Editing a minibinder against a bacterial DUF2508 family protein

The target was a bacterial DUF2508 family protein, possibly a single domain of it. Its site was a helical surface of tyrosines and aliphatic side chains, interspersed with polar and charged ones.

Target sequence: MFGKKKNPATYDEKYLLQELMMTKKAMYTAYSNLDNVTDPDLIDCYIYQLNSEQKRYNYLLAKAKESQLSASEF

Starting minibinder, 82 residues: MSKKERKIAKIKRAIEELEAAKRQVESSTGNDGIQVEVVASLSDDDGDPVLFLDLDGNEDAEEIIEMWLKVLRKRLRVLKAQ

Modelled complex:
């Protein structure tokens, strides 16, 4: 009677998107902190922090792309 | 080449790669296949972290590029003033 179908809600995708948003926020926090900094060592600390968050963002984005590809195959 | 000059050269190269990526994003049908290797070295060694931006299909690509340009340009200004 009813077409069934439906894969369930993607809790993994939801958490992945949340992590992406939080990581992007962390990147902009480190970036914002640089506005008022003139000490070279502290600037470098924020650059390392930003680089770390960028690597995490890249990882999470790749994971999100993999999830979408897997879902689309069904 | 002095330690300072090596750092300046690395930062300038990273800025140039980001500027090229920005032109690609602005002039193309999107950000398909945009990958930028940005070296924001804080060390004199080859063991420095290599920033690798994979912007393929990333809707935030231009925003991320602009952020890193501002960061590296600031670092370059401070380094040159030392």
């Amino acid at each position: 009677m009813f077409g069934k179908k439906k894969n369930p809600a993607t809790y993994d995708e939801k958490y992945l998107l949340q992590e992406l948003m939080m990581t992007k926020k962390a990147m902009y926090t480190a970036y914002s902190n640089l506005d008022n900094v003139t000490d070279p060592d502290l600037i470098d600390c924020y650059i390392y922090q930003l680089n770390s968050e960028q690597k995490r963002y890249n990882y999470l984005l790749a994971k999100a792309k993999e999830s979408q590809l897997s879902a689309s195959e069904f | 080449m002095s330690k300072k000059e090596r750092k300046i050269a690395k930062i300038k190269r990273a800025i140039e790669e980001l500027e090229a990526a920005k032109r690609q994003v602005e002039s193309s049908t999107g950000n398909d296949g945009i990958q930028v290797e940005v070296v924001a070295s804080l060390s004199d060694d080859d063991g420095d972290p290599v920033l690798f931006l994979d912007l393929d299909g990333n809707e935030d690509a231009e925003e991320i590029i602009e952020m890193w340009l501002k960061v590296l340009r600031k670092r370059l200004r401070v380094l040159k003033a030392q």

The binder met the site with its second strand, its second helix and nearby loops. All structures and binding changes described here were predicted by computation, and none was measured. Every edit was made in the binder, and each variant was built from and compared with the best design so far.

1. Leu51Ile and Lys74Met together were predicted to boost binding. On the binder's helix, Lys74 had hydrogen-bonded to the backbone of target Leu34 and Val37. Methionine instead packed against target Leu34 while keeping the Ile43 contact, plausibly suiting this nonpolar patch. On the strand, Ile51 gave up packing on target Gln54, and binder Val50 gained a backbone hydrogen bond to target Asn51. Neither edit could be credited alone, and both were carried forward.

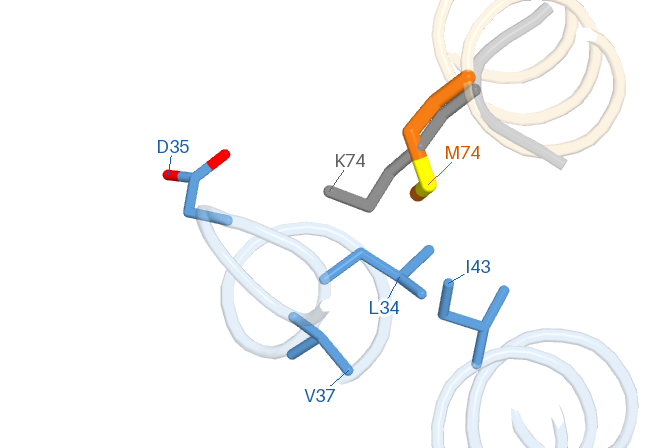
Lys74Met near target Leu34, Asp35, Val37 and Ile43, with the old side chain gray, the new one orange and target residues blue. Only one of the repeated predictions is pictured each time, with dashes for its possible hydrogen bonds; some don't hold up in repeat predictions, and the text doesn't count them.

2. Phe52Ile with Val71Ile was predicted to be very damaging. Strand position 52 lost its backbone hydrogen bond to target Asn58, and helix position 71 traded target Tyr31 for Tyr46. Salt bridges to target Lys65 also disappeared. Either edit may have shifted how the binder sat.

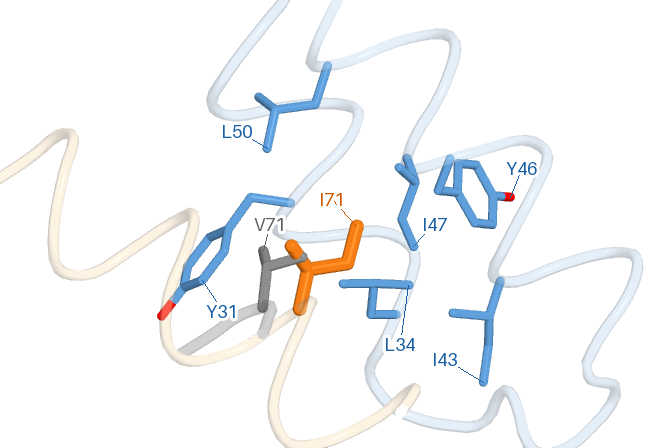
Val71Ile among target Tyr31, Leu34, Tyr46 and Ile47.

3. Pro49Leu was predicted to be helpful. Proline at this strand position had rested against target Tyr48, whereas leucine reached both Tyr48 and Asn51. Binder Asp46 also gained a hydrogen bond to that tyrosine. The longer, more flexible residue probably fitted the surface better, and the edit was kept.

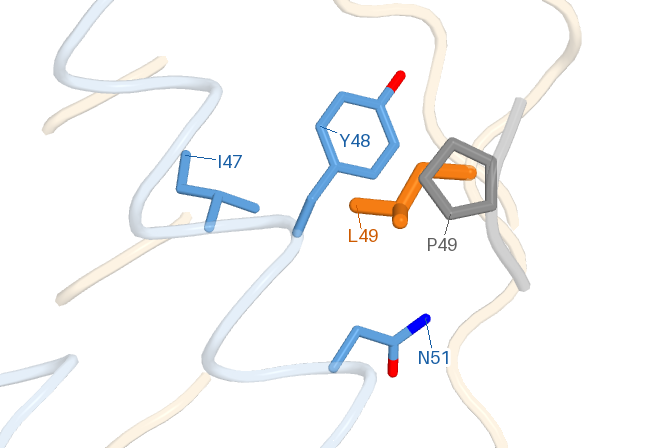
Pro49Leu beside target Ile47, Tyr48 and Asn51.

4. Arg75Gln was predicted to diminish binding sharply. From the helix, arginine had formed a salt bridge with target Asp44 and lain against Ile47. Glutamine, shorter and neutral, lost the bridge and only grazed Ile47. New hydrogen bonds from binder Ser43 to target Asp44 apparently did not compensate.

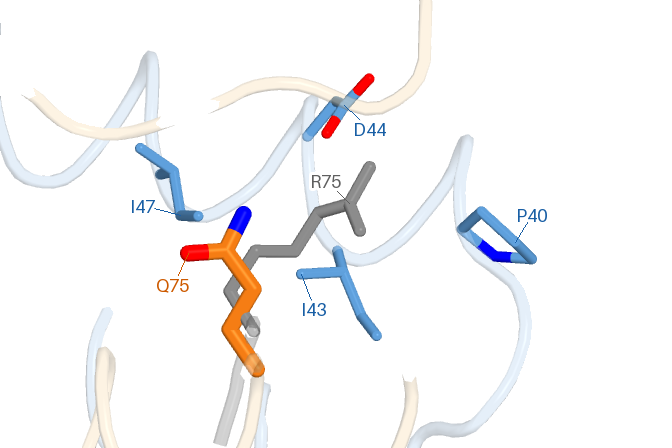
Arg75Gln with target Pro40, Ile43, Asp44 and Ile47.

5. Combining Asp54Asn and Met67Glu was predicted to be very harmful. Helix residue Met67 had nestled among target Met27, Tyr28, Tyr31 and Leu50. Glutamate hydrogen-bonded to target Tyr46 but let go of Met27 and Tyr31, while strand residue Asn54 lost the salt bridge to target Lys65. Burying one charge and removing another could both have contributed.

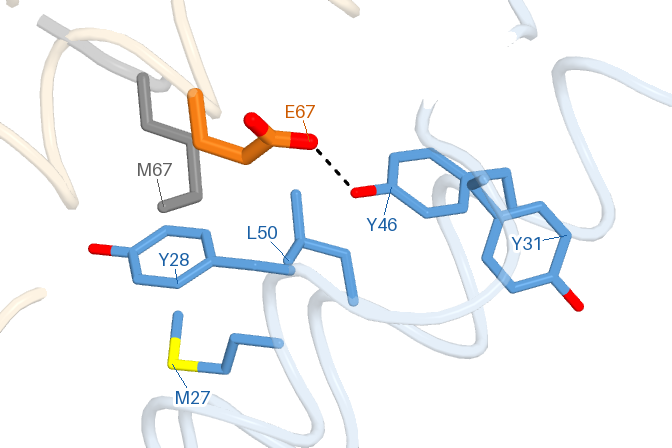
Met67Glu among target Met27, Tyr28, Tyr31, Tyr46 and Leu50.

6. Met67Gln was predicted to diminish binding. Of methionine's partners on the target, glutamine retained only Tyr31. Since this neutral side chain of similar length also fell short, the patch seemed to prefer a nonpolar occupant.

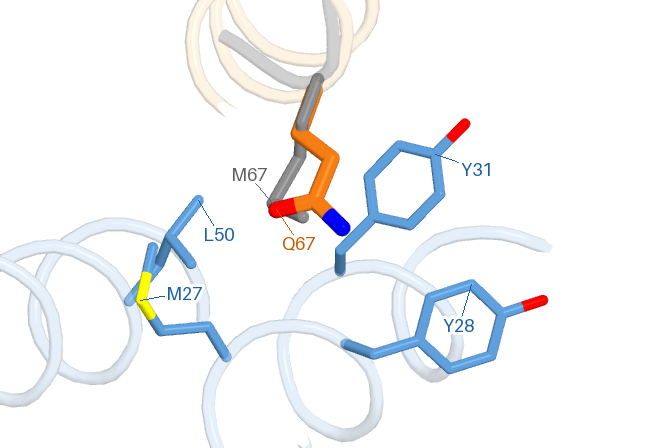
Met67Gln with target Met27, Tyr28, Tyr31 and Leu50.

7. The strand edits Phe52Gln and Leu53Ser were predicted to be damaging. Gln52 preserved the backbone hydrogen bond to target Asn58, but Ser53 hardly reached target Gln54, which leucine had covered. The binder's own Asn58 also lost hold of target Tyr57 and Leu61. Reduced packing was a likely cause, though the edits were not separated.

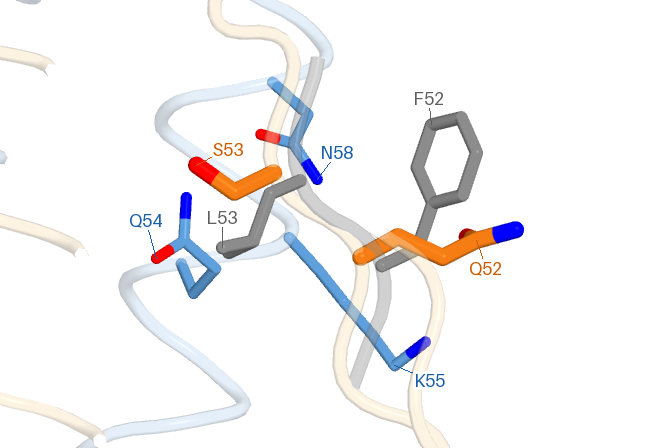
Phe52Gln and Leu53Ser beside target Gln54, Lys55 and Asn58.

8. Glu63Asp plus Arg75Trp, both on the helix, was predicted to be harmful. The shorter Asp63 lost the salt bridge to target Lys24 and the packing on Tyr28. Trp75 leaned on target Ile43 in place of Asp44 and Ile47. Each edit removed a charge pair, so either could have mattered.

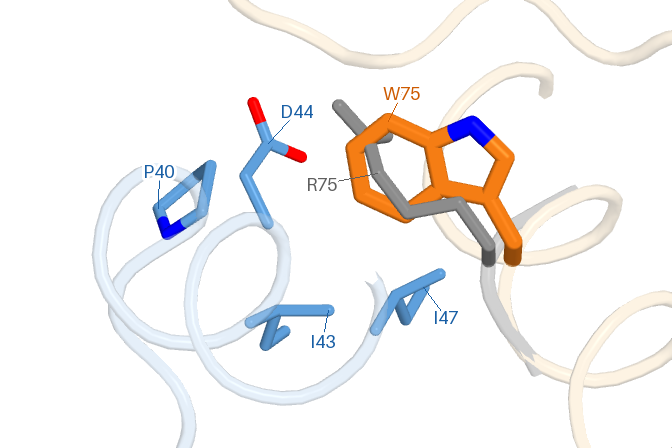
Arg75Trp near target Pro40, Ile43, Asp44 and Ile47.

9. Ile64Phe was predicted to be tolerated, with binding about the same. This helix position kept target Met27 and Tyr57 and added Lys24, but binder Met67 lost contact with Met27. Gains and losses may have cancelled, and isoleucine stayed.

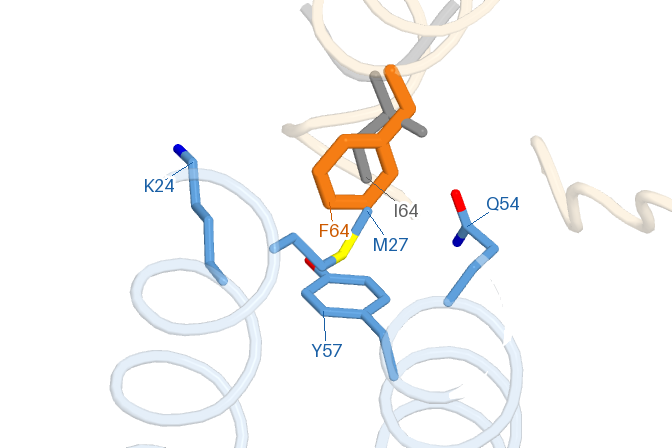
Ile64Phe among target Lys24, Met27, Gln54 and Tyr57.

10. Trp68Gln was predicted to be severely damaging. From the middle of the helix, tryptophan had covered target Leu50 and Asn51 and hydrogen-bonded to Gln54. The variant could not be placed reliably on the target, so its contacts were unknown. The large ring probably served as an anchor.

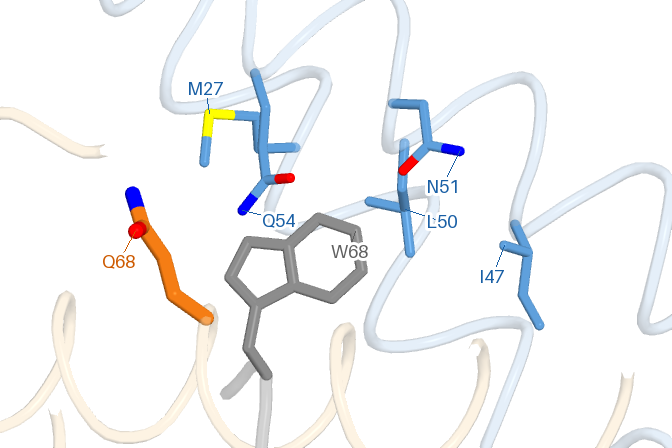
Trp68Gln with target Leu50, Asn51 and Gln54.

11. Leu49Asn and Asp54Glu were predicted to diminish binding greatly. Glu54 kept aspartate's contacts with target Leu61 and Lys65 and added a backbone hydrogen bond to target Asn58. Asn49 replaced leucine's packing with a hydrogen bond to target Tyr48. That made position 49 the likelier cause, although it was not tested alone.

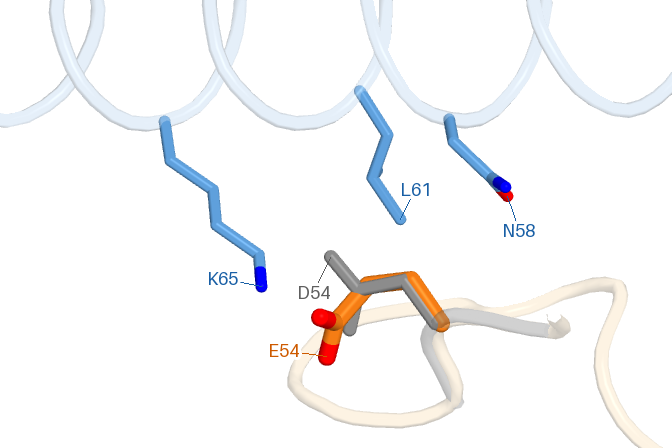
Asp54Glu beside target Asn58, Leu61 and Lys65.

12. Pairing Leu49Thr with Val78Met was predicted to be very harmful. Threonine lost target Tyr48 and only brushed Asn51, and binder Leu42 and Asp46 also parted from that tyrosine. Near the helix's end, Met78 gave up valine's contact with target Pro40. Looser packing in either place could have been responsible.

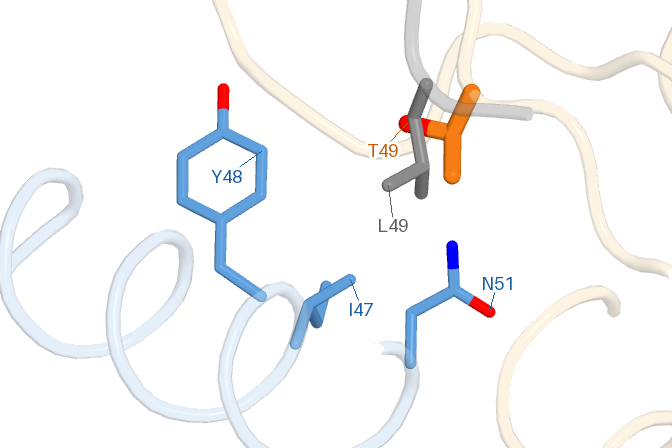
Leu49Thr near target Ile47, Tyr48 and Asn51.

13. Phe52Leu was predicted to be harmless, but offered no clear gain and was not kept. Both residues hydrogen-bonded to target Asn58 through their backbone, suggesting that the aromatic ring was dispensable.

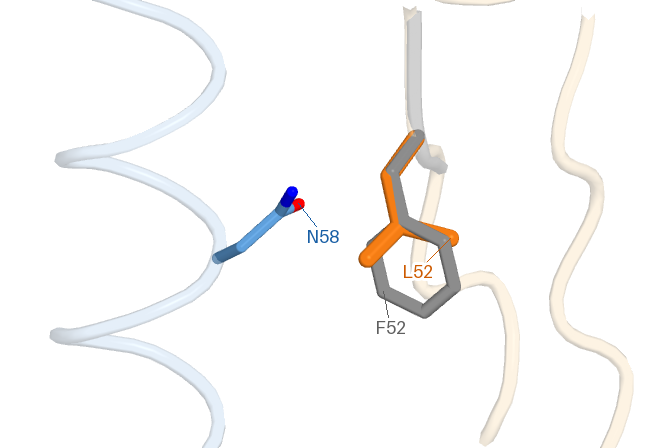
Phe52Leu beside target Asn58.

14. Leu42Tyr with Phe52Ser was predicted to diminish binding. Loop residue Leu42 had touched target Asp44, Ile47 and Tyr48. Tyrosine lost the last of these, and binder Asp46 lost its hydrogen bond to the same residue. Ser52 maintained its backbone bond, so the bulkier loop residue was the more plausible, though unproven, cause.

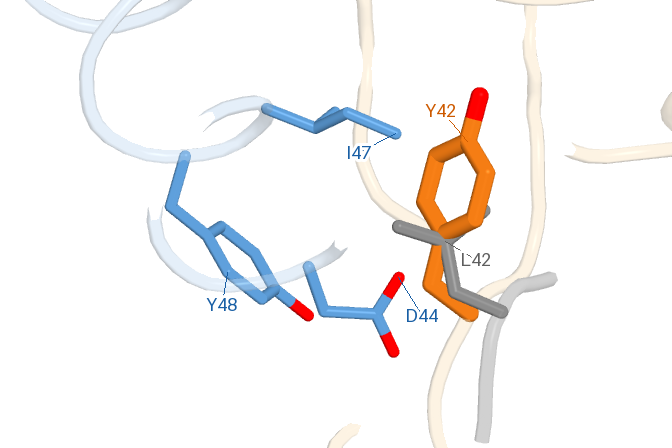
Leu42Tyr with target Asp44, Ile47 and Tyr48.

15. Arg75Val was predicted to be damaging. Valine could not pair with target Asp44 and scarcely reached Ile47, again pointing to a need for length and positive charge. The contacts did not explain why it cost less than glutamine.

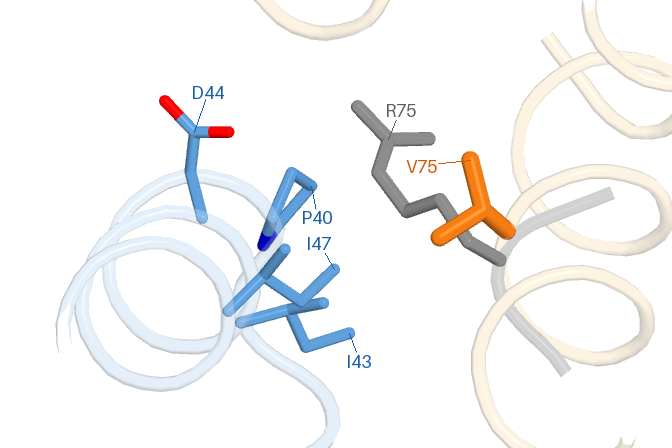
Arg75Val beside target Pro40, Ile43, Asp44 and Ile47.

16. Leu49His together with the reversion Ile51Leu was predicted to be highly damaging. Histidine made no lasting contact where leucine had covered target Tyr48 and Asn51. Position 51 touched the target only lightly either way, but the backbone hydrogen bond of binder Val50 moved from target Asn51 back to Lys55, hinting that the strand had shifted.

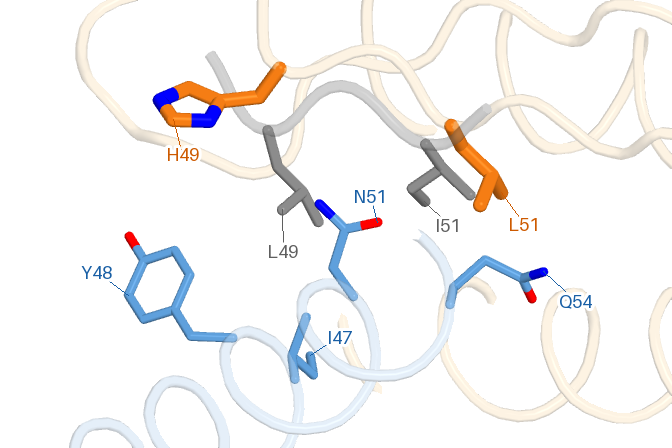
Leu49His and Ile51Leu near target Ile47, Tyr48, Asn51 and Gln54.

17. Asp56Glu was predicted to leave binding essentially unchanged, and was not carried forward. This loop residue kept its backbone hydrogen bond to target Lys65 but lost the salt bridge, perhaps at little cost because binder Asp54 still paired with that lysine.

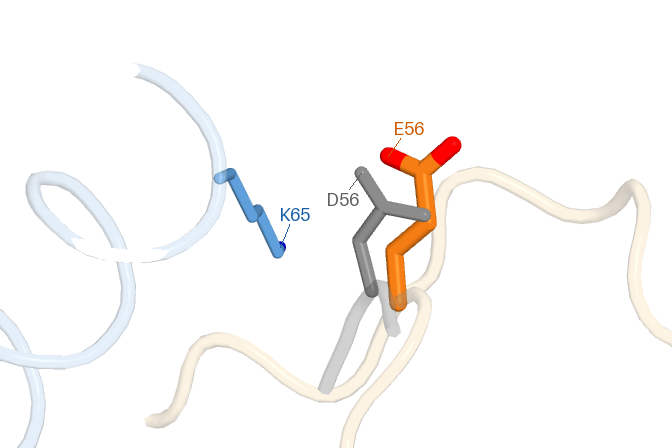
Asp56Glu beside target Lys65.

18. Phe52Glu was predicted to be tolerated, with no clear change, so phenylalanine stayed. Even with a charged side chain, the backbone hydrogen bond to target Asn58 persisted, consistent with a position that acted through its main chain.

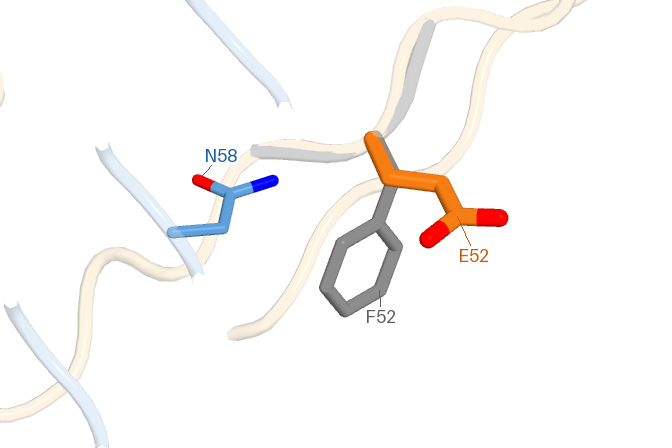
Phe52Glu next to target Asn58.

The best design overall was variant 3, which carried Pro49Leu, Leu51Ile and Lys74Met. It was predicted to bind far better than the starting design, and its interface was modelled with confidence.

Final sequence: MSKKERKIAKIKRAIEELEAAKRQVESSTGNDGIQVEVVASLSDDDGDLVIFLDLDGNEDAEEIIEMWLKVLRMRLRVLKAQ

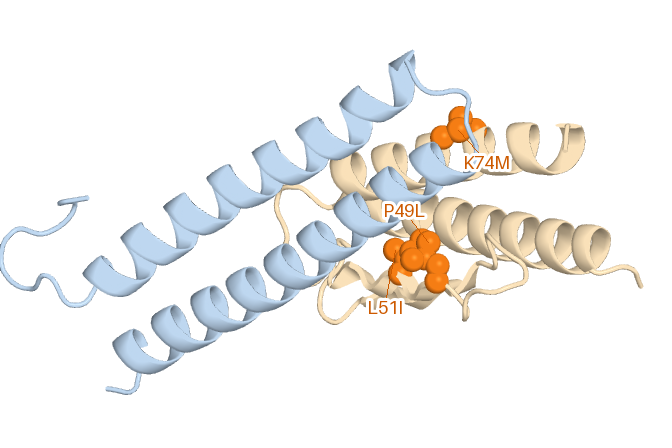
The whole final complex, with the target pale blue, the binder pale orange and side chains that differ from the start as orange spheres.

For this target, the predictions favored a nonpolar helix face flanked by charge pairs. The clearest preferences were for binder Trp68 over target Leu50 and Asn51, Met67 among target Met27, Tyr28 and Tyr31, and the long, positive Arg75 opposite target Asp44. On the strand, they favored Leu49 against target Tyr48 and Asn51. Binder Met74 and Ile51 were supported only as a pair, and the case for keeping Leu42, Leu53, Asp54, Glu63, Val71 and Val78 likewise rested on combined edits.

There was room for leucine or glutamate at binder position 52, where the backbone bond to target Asn58 survived, and for phenylalanine at 64 or glutamate at 56. The predictions argued against polar replacements at 67 and 68, and probably at 49, and against neutral residues at 75. Variants that gained hydrogen bonds while giving up packing or a salt bridge at these positions fared worse.